The target is a bacterial DUF3307 domain-containing protein.

Target sequence: MHWIYAHFIGDYIIQNDWMANNKKSSPWPAMVHALVYLIPFLFCPLTWWQILFIGLQHYIQDRSSFVHQFLLLKGSAKFASAPYAPWSLILTDNIFHILWIALVASSTGY

Starting nanobody, numbered sequentially along the chain: DVQLQASGGGSVQAGGSLRLSCVASQNLDLFRHLGWYRQVPGSQRERVALIQLGGIDYAGSVEGRFTISRDNAKNSIYLQMNNLKPEDSAVYYCRAIGFLDYWGQGTQVTVSS

Folding the sequences together gives this model.
Amino acid sequence: MHWIYAHFIGDYIIQNDWMANNKKSSPWPAMVHALVYLIPFLFCPLTWWQILFIGLQHYIQDRSSFVHQFLLLKGSAKFASAPYAPWSLILTDNIFHILWIALVASSTGY
Amino acid sequence: DVQLQASGGGSVQAGGSLRLSCVASQNLDLFRHLGWYRQVPGSQRERVALIQLGGIDYAGSVEGRFTISRDNAKNSIYLQMNNLKPEDSAVYYCRAIGFLDYWGQGTQVTVSS
Repeated sequence: MHWIYAHFIGDYIIQNDWMANNKKSSPWPAMVHALVYLIPFLFCPLTWWQILFIGLQHYIQDRSSFVHQFLLLKGSAKFASAPYAPWSLILTDNIFHILWIALVASSTGY
Repeated sequence: DVQLQASGGGSVQAGGSLRLSCVASQNLDLFRHLGWYRQVPGSQRERVALIQLGGIDYAGSVEGRFTISRDNAKNSIYLQMNNLKPEDSAVYYCRAIGFLDYWGQGTQVTVSS
């Protein structure tokens, strides 16, 4: 399985409202999400180190305000606000996850 | 340290059969993906057959002709290649993905018409 499919399965098919709505306010939903997010990656041709780095980055980003802060710092405050939010934040969050996985998987990504 | 030793290559006429073997220096259960790749000079390595979580996966060009198998007692994976064609001529590599990404040395397969 290509890792792009694993990412979307982990973030949209497996993730529920409890994980999505509570992962910034509590470490437990974020940890559960990161662990179950990794399940589809077990079907990808990735090393255990690559899976670890994918999971760690996903947890750290989901617990943080990094995506919102990035949009503010680059001068996209209107894009980070209504009516584009929350979709602007969701889209930007996915892009950062995908870019990280592309970097991590570059040595073994067939 | 993980080592993979591939063997069983050789020359055969079209329609013939060969069986490739790859012996690992460690237990096969340590690996997430086990399989065979092949490379024609001037091209990238291409997937031939994999044993992975979710089952066995074959390249479309070899499906029905090639069979991958494993023997945990011998720490070995095999590729049974039947009805060989000239386009199957390549260097065949075994690969194991575990803690790191491990490759064996190649074994040449040559199919003459």

Every structure and binding effect described here is computed rather than measured.

## Trial 1: Positions 97 and 98

In the binder's CDR3 loop, Ile97 rests against target Pro45, Leu46 and Thr47, while Gly98 forms a backbone-to-backbone hydrogen bond with target Trp48. Does mutating Ile97 to Glu and Gly98 to Phe compromise recognition of the target?

Yes, predicted recognition is severely compromised, and no reliable binding arrangement emerges. A charge on this largely nonpolar patch could be costly, as could bulk where the backbones meet. The starting design remains the parent sequence.

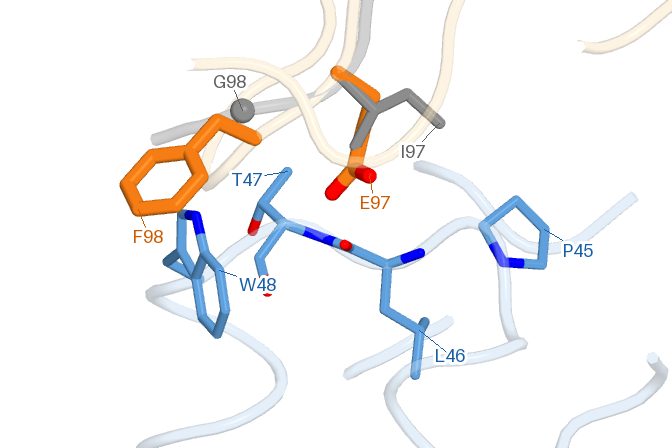
Ile97 to Glu and Gly98 to Phe are overlaid on the parent's pose, with old side chains gray, new ones orange, and target Pro45 through Trp48 blue. Here and below, any dashes link polar atoms that lie close in one sampled model; the discussion ignores those that don't recur across predictions.

## Trial 2: Positions 95 and 101

In CDR3, Arg95 grazes target Thr108 and Tyr110, and Asp101 sits against that same threonine. True or false: compared with the parent sequence, mutating Arg95 to Lys and Asp101 to Ser changes binding very little?

False; predicted binding deteriorates, and neither mutation is kept. Lys95 brushes only target Thr108, and Ser101 just reaches target Thr47 and Thr108. The shorter side chains may loosen this edge of the interface.

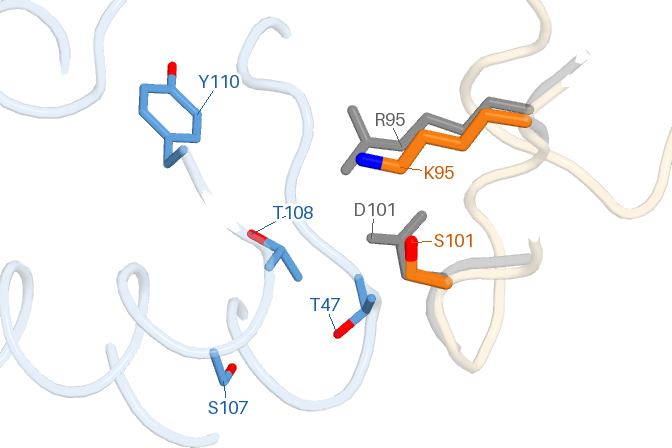
Arg95 to Lys and Asp101 to Ser are shown near target Thr47, Thr108 and Tyr110.

## Trial 3: Position 32

Arg32, in CDR1, hydrogen bonds to the target backbone at Leu42, Cys44 and Leu46 and lies against target Leu42, Trp48 and Ile51. Does Arg32 to Tyr improve complementarity at the interface?

No, modelled binding is about unchanged, so arginine stays. Tyrosine retains the bond to target Leu46 and the packing with Leu42 and Trp48. Binder His33 gains a hydrogen bond to the target's Leu42 backbone and contact with its Phe43, which may offset the losses.

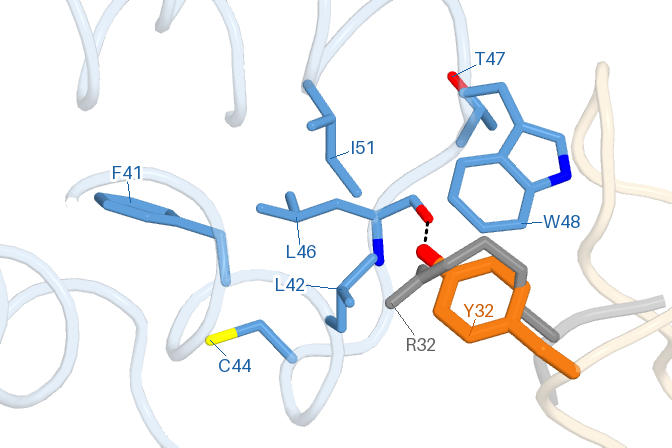
Arg32 to Tyr is shown with target Leu42, Cys44, Leu46 and Trp48.

## Trial 4: Positions 30 and 33

In CDR1, Leu30 skims target Trp48, while His33 touches target Cys44 and Pro45 and hydrogen bonds to the cysteine's backbone. Do you think Leu30 to Glu with His33 to Phe leaves the target bound more firmly?

Yes, more firmly in the prediction, and both mutations enter the parent sequence. Glu30 has no lasting contact, whereas Phe33 covers target Phe43, Cys44 and Pro45. Broader nonpolar packing plausibly outweighs the lost hydrogen bond, although neither mutation is tested alone.

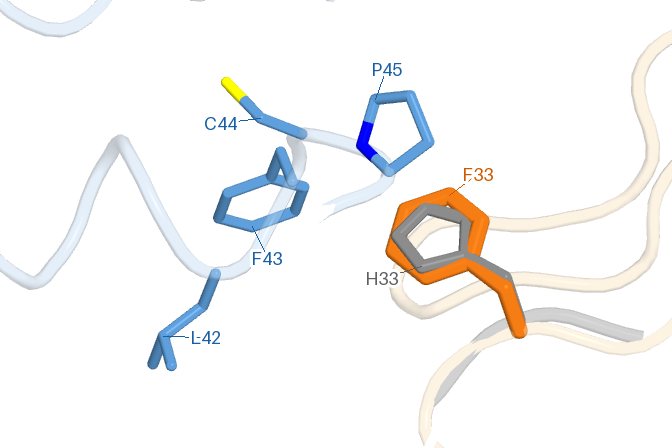
His33 to Phe is shown beside target Leu42 through Pro45.

## Trial 5: Positions 97 and 99

Binder Ile97 lies along target Pro45, Leu46 and Thr47, and its CDR3 neighbour Phe99 meets target Trp48 and Trp49. Which direction does binding move with Ile97 to Gln and Phe99 to Val?

Sharply downward, by prediction, so the parent sequence stands. The variant cannot be placed on the target with confidence. Making one side chain polar and shrinking the other probably removes too much hydrophobic surface.

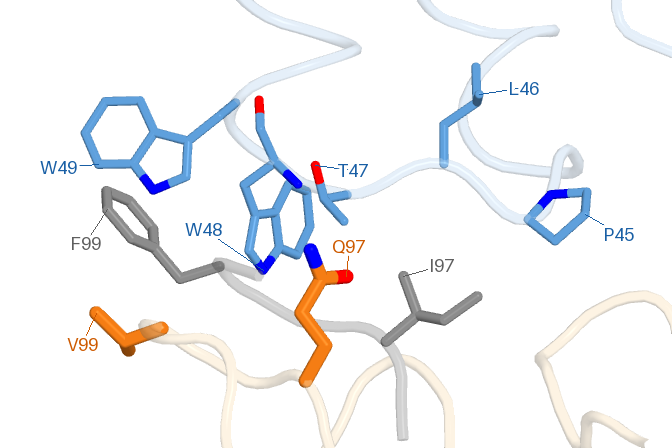
Ile97 to Gln and Phe99 to Val are shown with target Pro45 through Trp49.

## Trial 6: Position 99

Binder Phe99 leans on Trp48 and Trp49, both in a target helix. Does Phe99 to Trp compromise recognition?

No, predicted recognition improves, and Trp99 is carried forward. It meets the same tryptophans, while binder Ile97 loses contact with target Leu46. The larger indole ring likely covers more of the target's aromatic surface, shielding it from water.

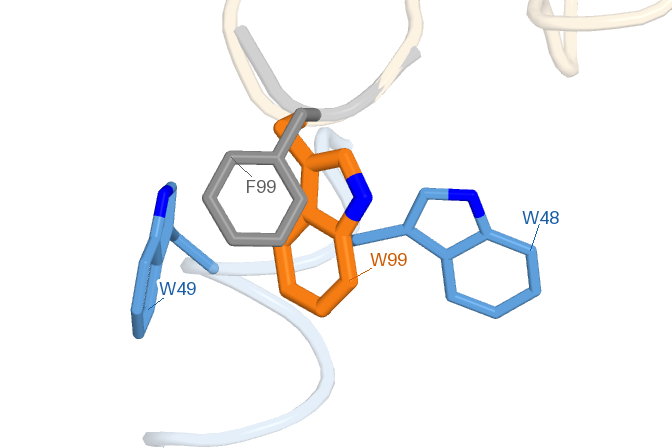
Phe99 to Trp is shown against target Trp48 and Trp49.

## Trial 7: Position 95

Binder Arg95 now hydrogen bonds to the backbone of target Thr108. True or false: Arg95 to Glu changes binding very little?

False; computed binding deteriorates greatly, and arginine stays. The nanobody adopts a different pose, with Glu95 only grazing target His68. A charged glutamate cannot donate a hydrogen bond to a backbone carbonyl, which may help explain the shift.

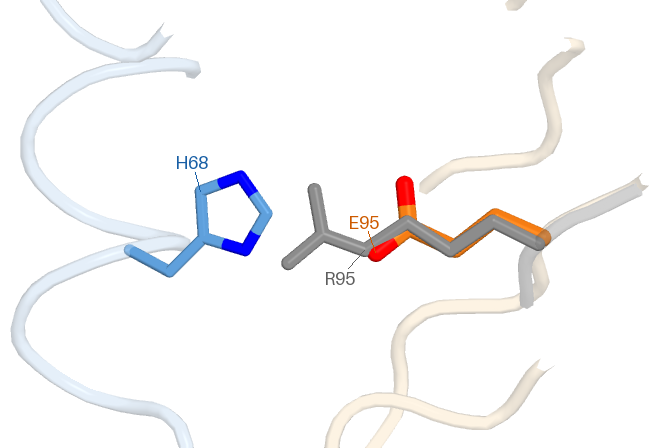
Arg95 to Glu is shown near target His68, with the parent overlaid on the new pose.

## Trial 8: Positions 32 and 33

Binder Arg32 bonds to the target backbone at Leu42, Cys44 and Leu46, and Phe33 covers target Phe43 through Pro45. Does mutating Arg32 to Asn and Phe33 to Asp improve complementarity?

No, predicted binding worsens greatly, and the pair is dropped. Asn32 keeps only the packing with target Trp48, and Asp33 hardly reaches the target loop. Asparagine is probably too short to make arginine's bonds, and aspartate seems poorly suited to a nonpolar surface.

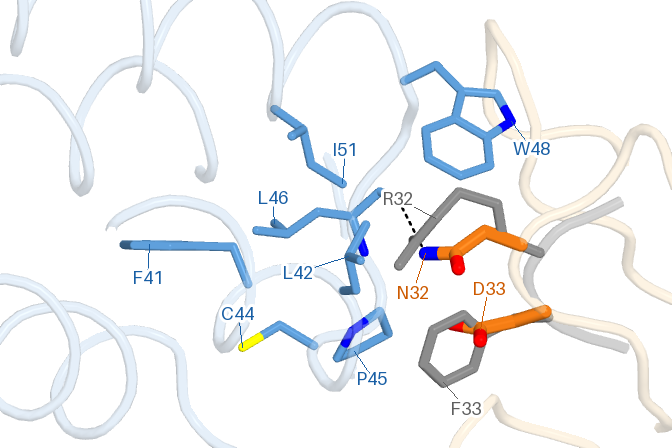
Arg32 to Asn and Phe33 to Asp are shown with target Leu42, Cys44, Pro45 and Trp48.

## Trial 9: Position 32

Besides bonding to the target backbone, binder Arg32 lies against target Leu42, Trp48 and Ile51. Would you expect Arg32 to Met to leave the target bound more firmly?

No, far less firmly in the model, with no dependable pose, so arginine remains. Methionine is long and flexible but lacks the side-chain hydrogen bond donor that arginine and tyrosine both offer. This suggests that packing alone is insufficient here.

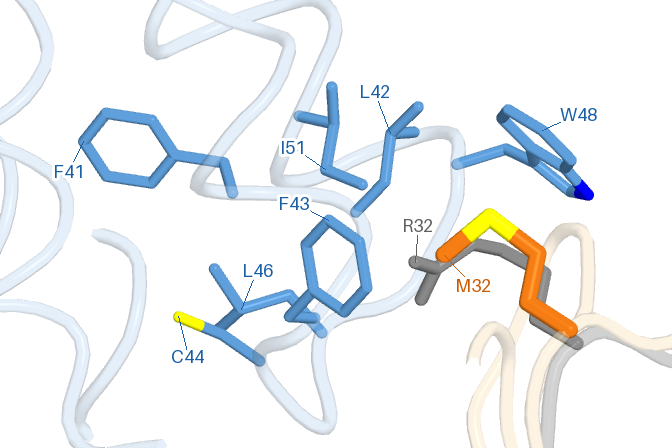
Arg32 to Met is shown with target Leu42, Cys44, Leu46, Trp48 and Ile51.

## Trial 10: Positions 99 and 100

In CDR3, Trp99 presses against target Trp48 and Trp49, and Leu100 lightly touches target Thr47 and Trp49. Which direction does binding move with Trp99 to Met and Leu100 to Val?

Downward, as computed, and neither is kept. Both replacements retain the same partners, so the contacts alone do not explain the decline. A flexible methionine may cover the target's rings less well than a broad indole.

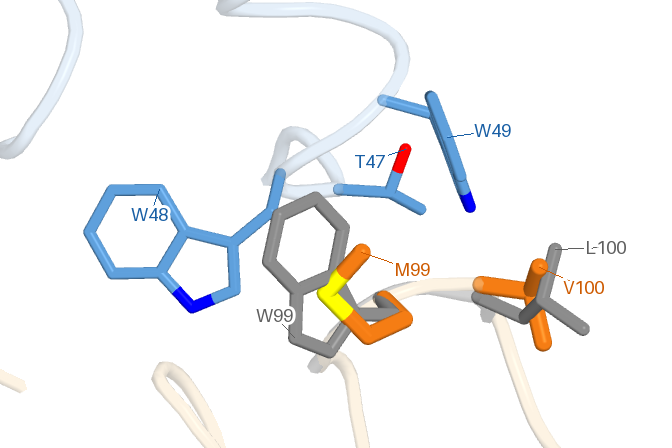
Trp99 to Met and Leu100 to Val are shown with target Thr47, Trp48 and Trp49.

## Trial 11: Positions 32 and 98

Binder Arg32 bonds to the target backbone at Leu42, Cys44 and Leu46, and binder Gly98 does so at Trp48. Does mutating Arg32 to Lys and Gly98 to Ala compromise recognition?

Yes, predicted recognition is compromised, and the parent sequence stands. Ala98 preserves its backbone bond, but Lys32 loses the bond to target Leu42 and contact with Ile51. Binder Phe33 also slips off target Cys44. Lysine's amine may span fewer carbonyls than arginine's forked guanidinium, though alanine's methyl could also contribute.

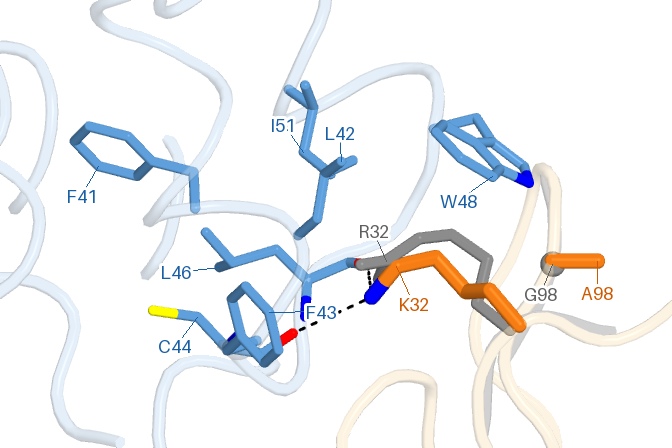
Arg32 to Lys and Gly98 to Ala are shown with target Leu42, Cys44, Leu46 and Trp48.

## Trial 12: Position 53

Leu53, in the binder's CDR2, sits against target Leu42 and Phe43. True or false: Leu53 to Phe changes binding very little?

True, according to the prediction, and leucine stays. Phe53 makes no consistent contact with the target. The contacts do not explain why giving up leucine's packing costs so little.

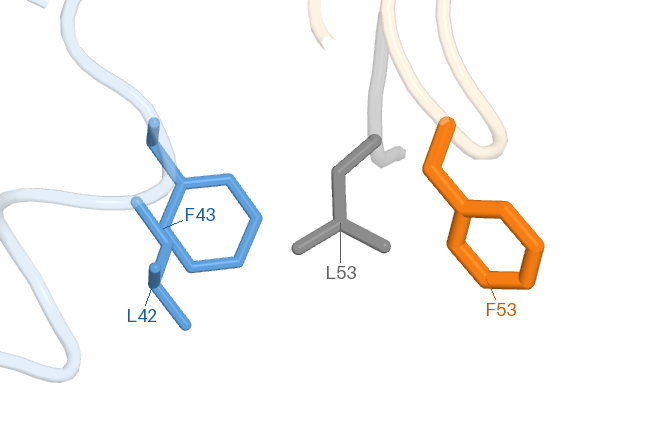
Leu53 to Phe is shown near target Leu42 and Phe43.

## Trial 13: Positions 33 and 101

Binder Phe33 covers target Phe43, Cys44 and Pro45, and binder Asp101 touches target Thr108. Does mutating Phe33 to Glu and Asp101 to Pro improve complementarity?

No, modelled binding worsens sharply, and both are discarded. Glu33 merely brushes target Pro45. Pro101 still meets target Thr108, but binder Arg95 loses its hydrogen bond there. The cause could be charge on a nonpolar patch, proline's constraint on CDR3, or both.

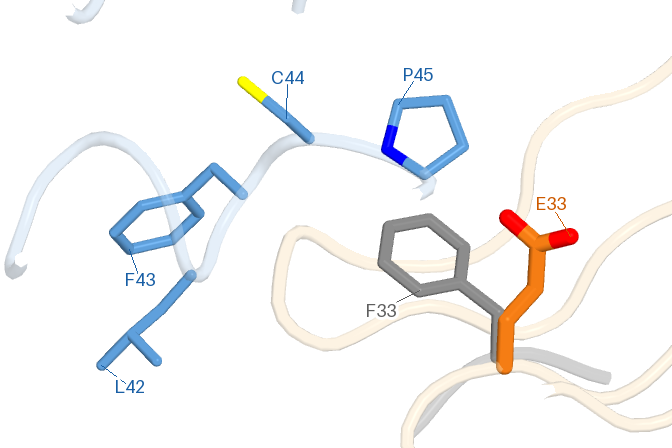
Phe33 to Glu is shown beside target Leu42 through Pro45.

## Trial 14: Positions 32 and 97

Binder Arg32 holds the target backbone at Leu42, Cys44 and Leu46, while binder Ile97 touches target Pro45 and Thr47. In your view, does Arg32 to Trp with Ile97 to Phe leave the target bound more firmly?

No, the predicted hold is much weaker, and neither mutation is kept. No convincing pose emerges. The large, rigid rings may crowd the target loop, but their effects cannot be separated.

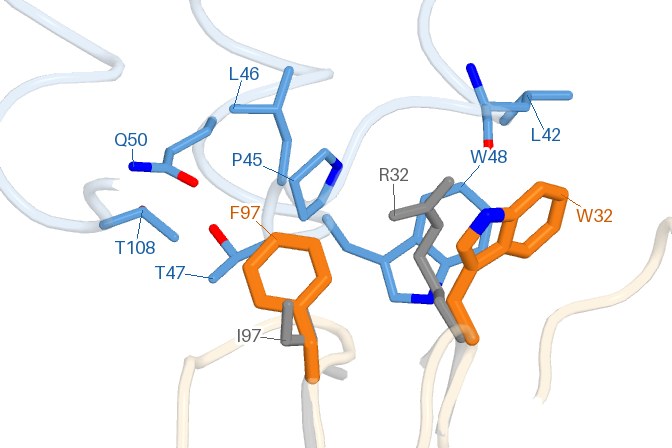
Arg32 to Trp and Ile97 to Phe are overlaid on the parent's pose near target Leu42, Pro45, Thr47 and Trp48.

## Trial 15: Positions 99 and 100

Binder Trp99 rests on target Trp48 and Trp49, while Leu100 skims target Thr47 and Trp49. Which direction does binding move with Trp99 to Val and Leu100 to Ser?

Predicted binding moves downward, so the parent sequence stays. Val99 reaches target Trp49 but no longer Trp48, and Ser100 remains peripheral. Valine is probably too small to bridge both rings, though serine may share responsibility.

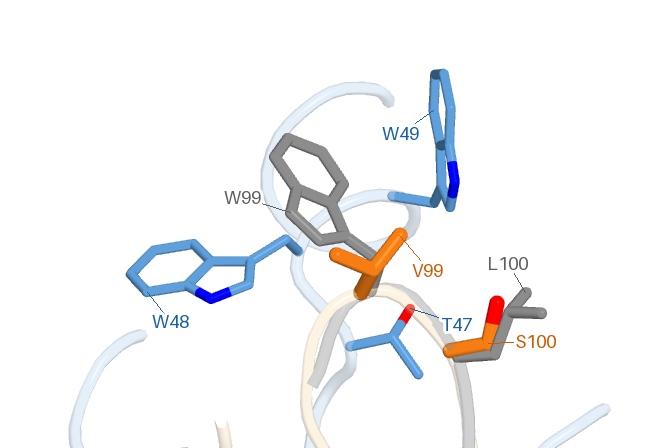
Trp99 to Val and Leu100 to Ser are shown with target Thr47, Trp48 and Trp49.

## Trial 16: Positions 52 and 53

In CDR2, Gln52 just reaches target Phe43, and Leu53 lies against target Leu42 and Phe43. Does mutating Gln52 to Tyr and Leu53 to Phe compromise recognition?

No, predicted recognition improves, and both join the parent sequence. Tyr52 settles against target Phe43, Phe53 meets target Leu42 and Phe43, and binder Ile97 regains target Leu46. Since Phe53 alone makes little difference, the gain appears to need Tyr52, either for its own aromatic packing or for helping seat its neighbour.

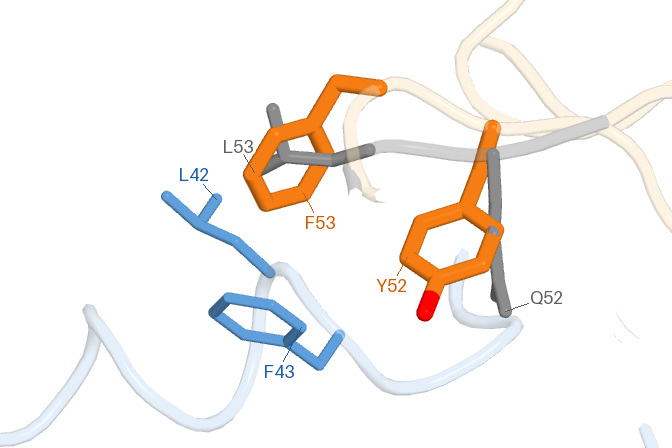
Gln52 to Tyr and Leu53 to Phe are shown with target Leu42 and Phe43.

## Trial 17: Position 32

Binder Arg32 still bonds to the target backbone and lies against target Leu42 and Trp48. True or false: Arg32 to Pro changes binding very little?

False; predicted binding deteriorates severely, and arginine is retained. Pro32 touches only target Trp48, although binder Phe33 gains contact with target Leu42. Proline cannot donate hydrogen bonds, a likely reason for the decline, and it may also distort CDR1.

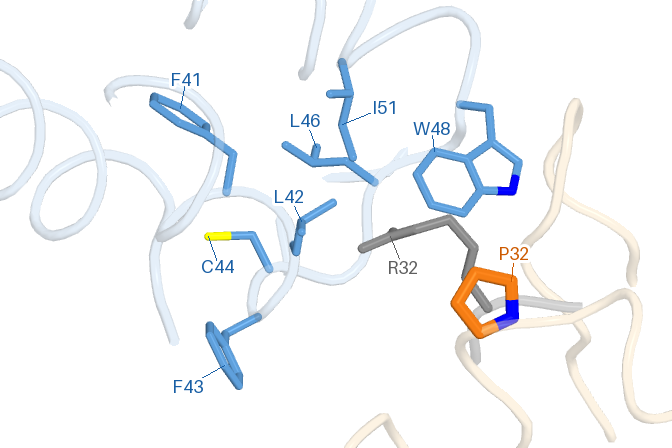
Arg32 to Pro is shown with target Leu42, Cys44, Leu46 and Trp48.

## Trial 18: Positions 97 and 99

Binder Ile97 lies along target Pro45 through Thr47, and Trp99 now contacts target Trp48, Trp49 and Leu52. Does mutating Ile97 to Trp and Trp99 to Ile improve complementarity?

No, computed binding worsens greatly, no trustworthy pose is found, and the swap is dropped. The composition is unchanged, which suggests that each hydrophobic side chain must match the shape of its own site.

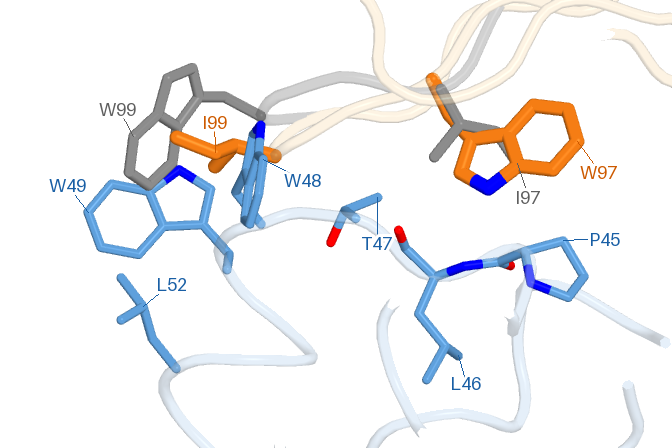
Ile97 to Trp and Trp99 to Ile are overlaid on the parent's pose near target Pro45 through Trp49 and Leu52.

## What the predictions favor

The best design comes from trial 16 and carries Leu30 to Glu, His33 to Phe, Gln52 to Tyr, Leu53 to Phe and Phe99 to Trp. It is predicted to bind far better than the start, with moderate confidence in the modelled interface.

Final sequence: DVQLQASGGGSVQAGGSLRLSCVASQNLDEFRFLGWYRQVPGSQRERVALIYFGGIDYAGSVEGRFTISRDNAKNSIYLQMNNLKPEDSAVYYCRAIGWLDYWGQGTQVTVSS

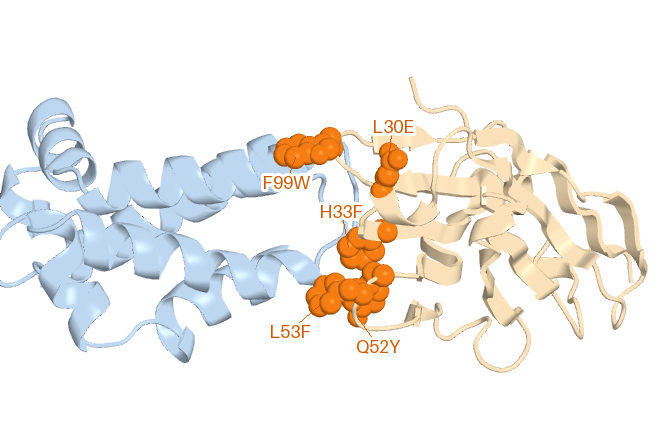
The final complex shows the target in pale blue and the binder in pale orange, with side chains that differ from the start as orange spheres.

The predictions favor a binder that hydrogen bonds to the target backbone between Leu42 and Trp48 and covers the surrounding nonpolar side chains. Binder position 32 suits a long hydrogen bond donor: arginine serves, tyrosine does about as well, and methionine and proline are strongly disfavored. Gly98 supplies a backbone bond to target Trp48, and Ile97 fits along target Pro45 through Thr47. Every replacement of either fares worse, though always alongside a second mutation.

Around this core, the models favor aromatic binder residues: Phe33 over target Phe43 through Pro45, Tyr52 and Phe53 together at target Leu42 and Phe43, and Trp99 against target Trp48, Trp49 and Leu52. They argue against reversing the charge of binder Arg95. On the less direct evidence of paired mutations, they also discourage acidic residues at binder position 33, polar or bulky aromatic residues at 97, and smaller nonaromatic side chains at 99.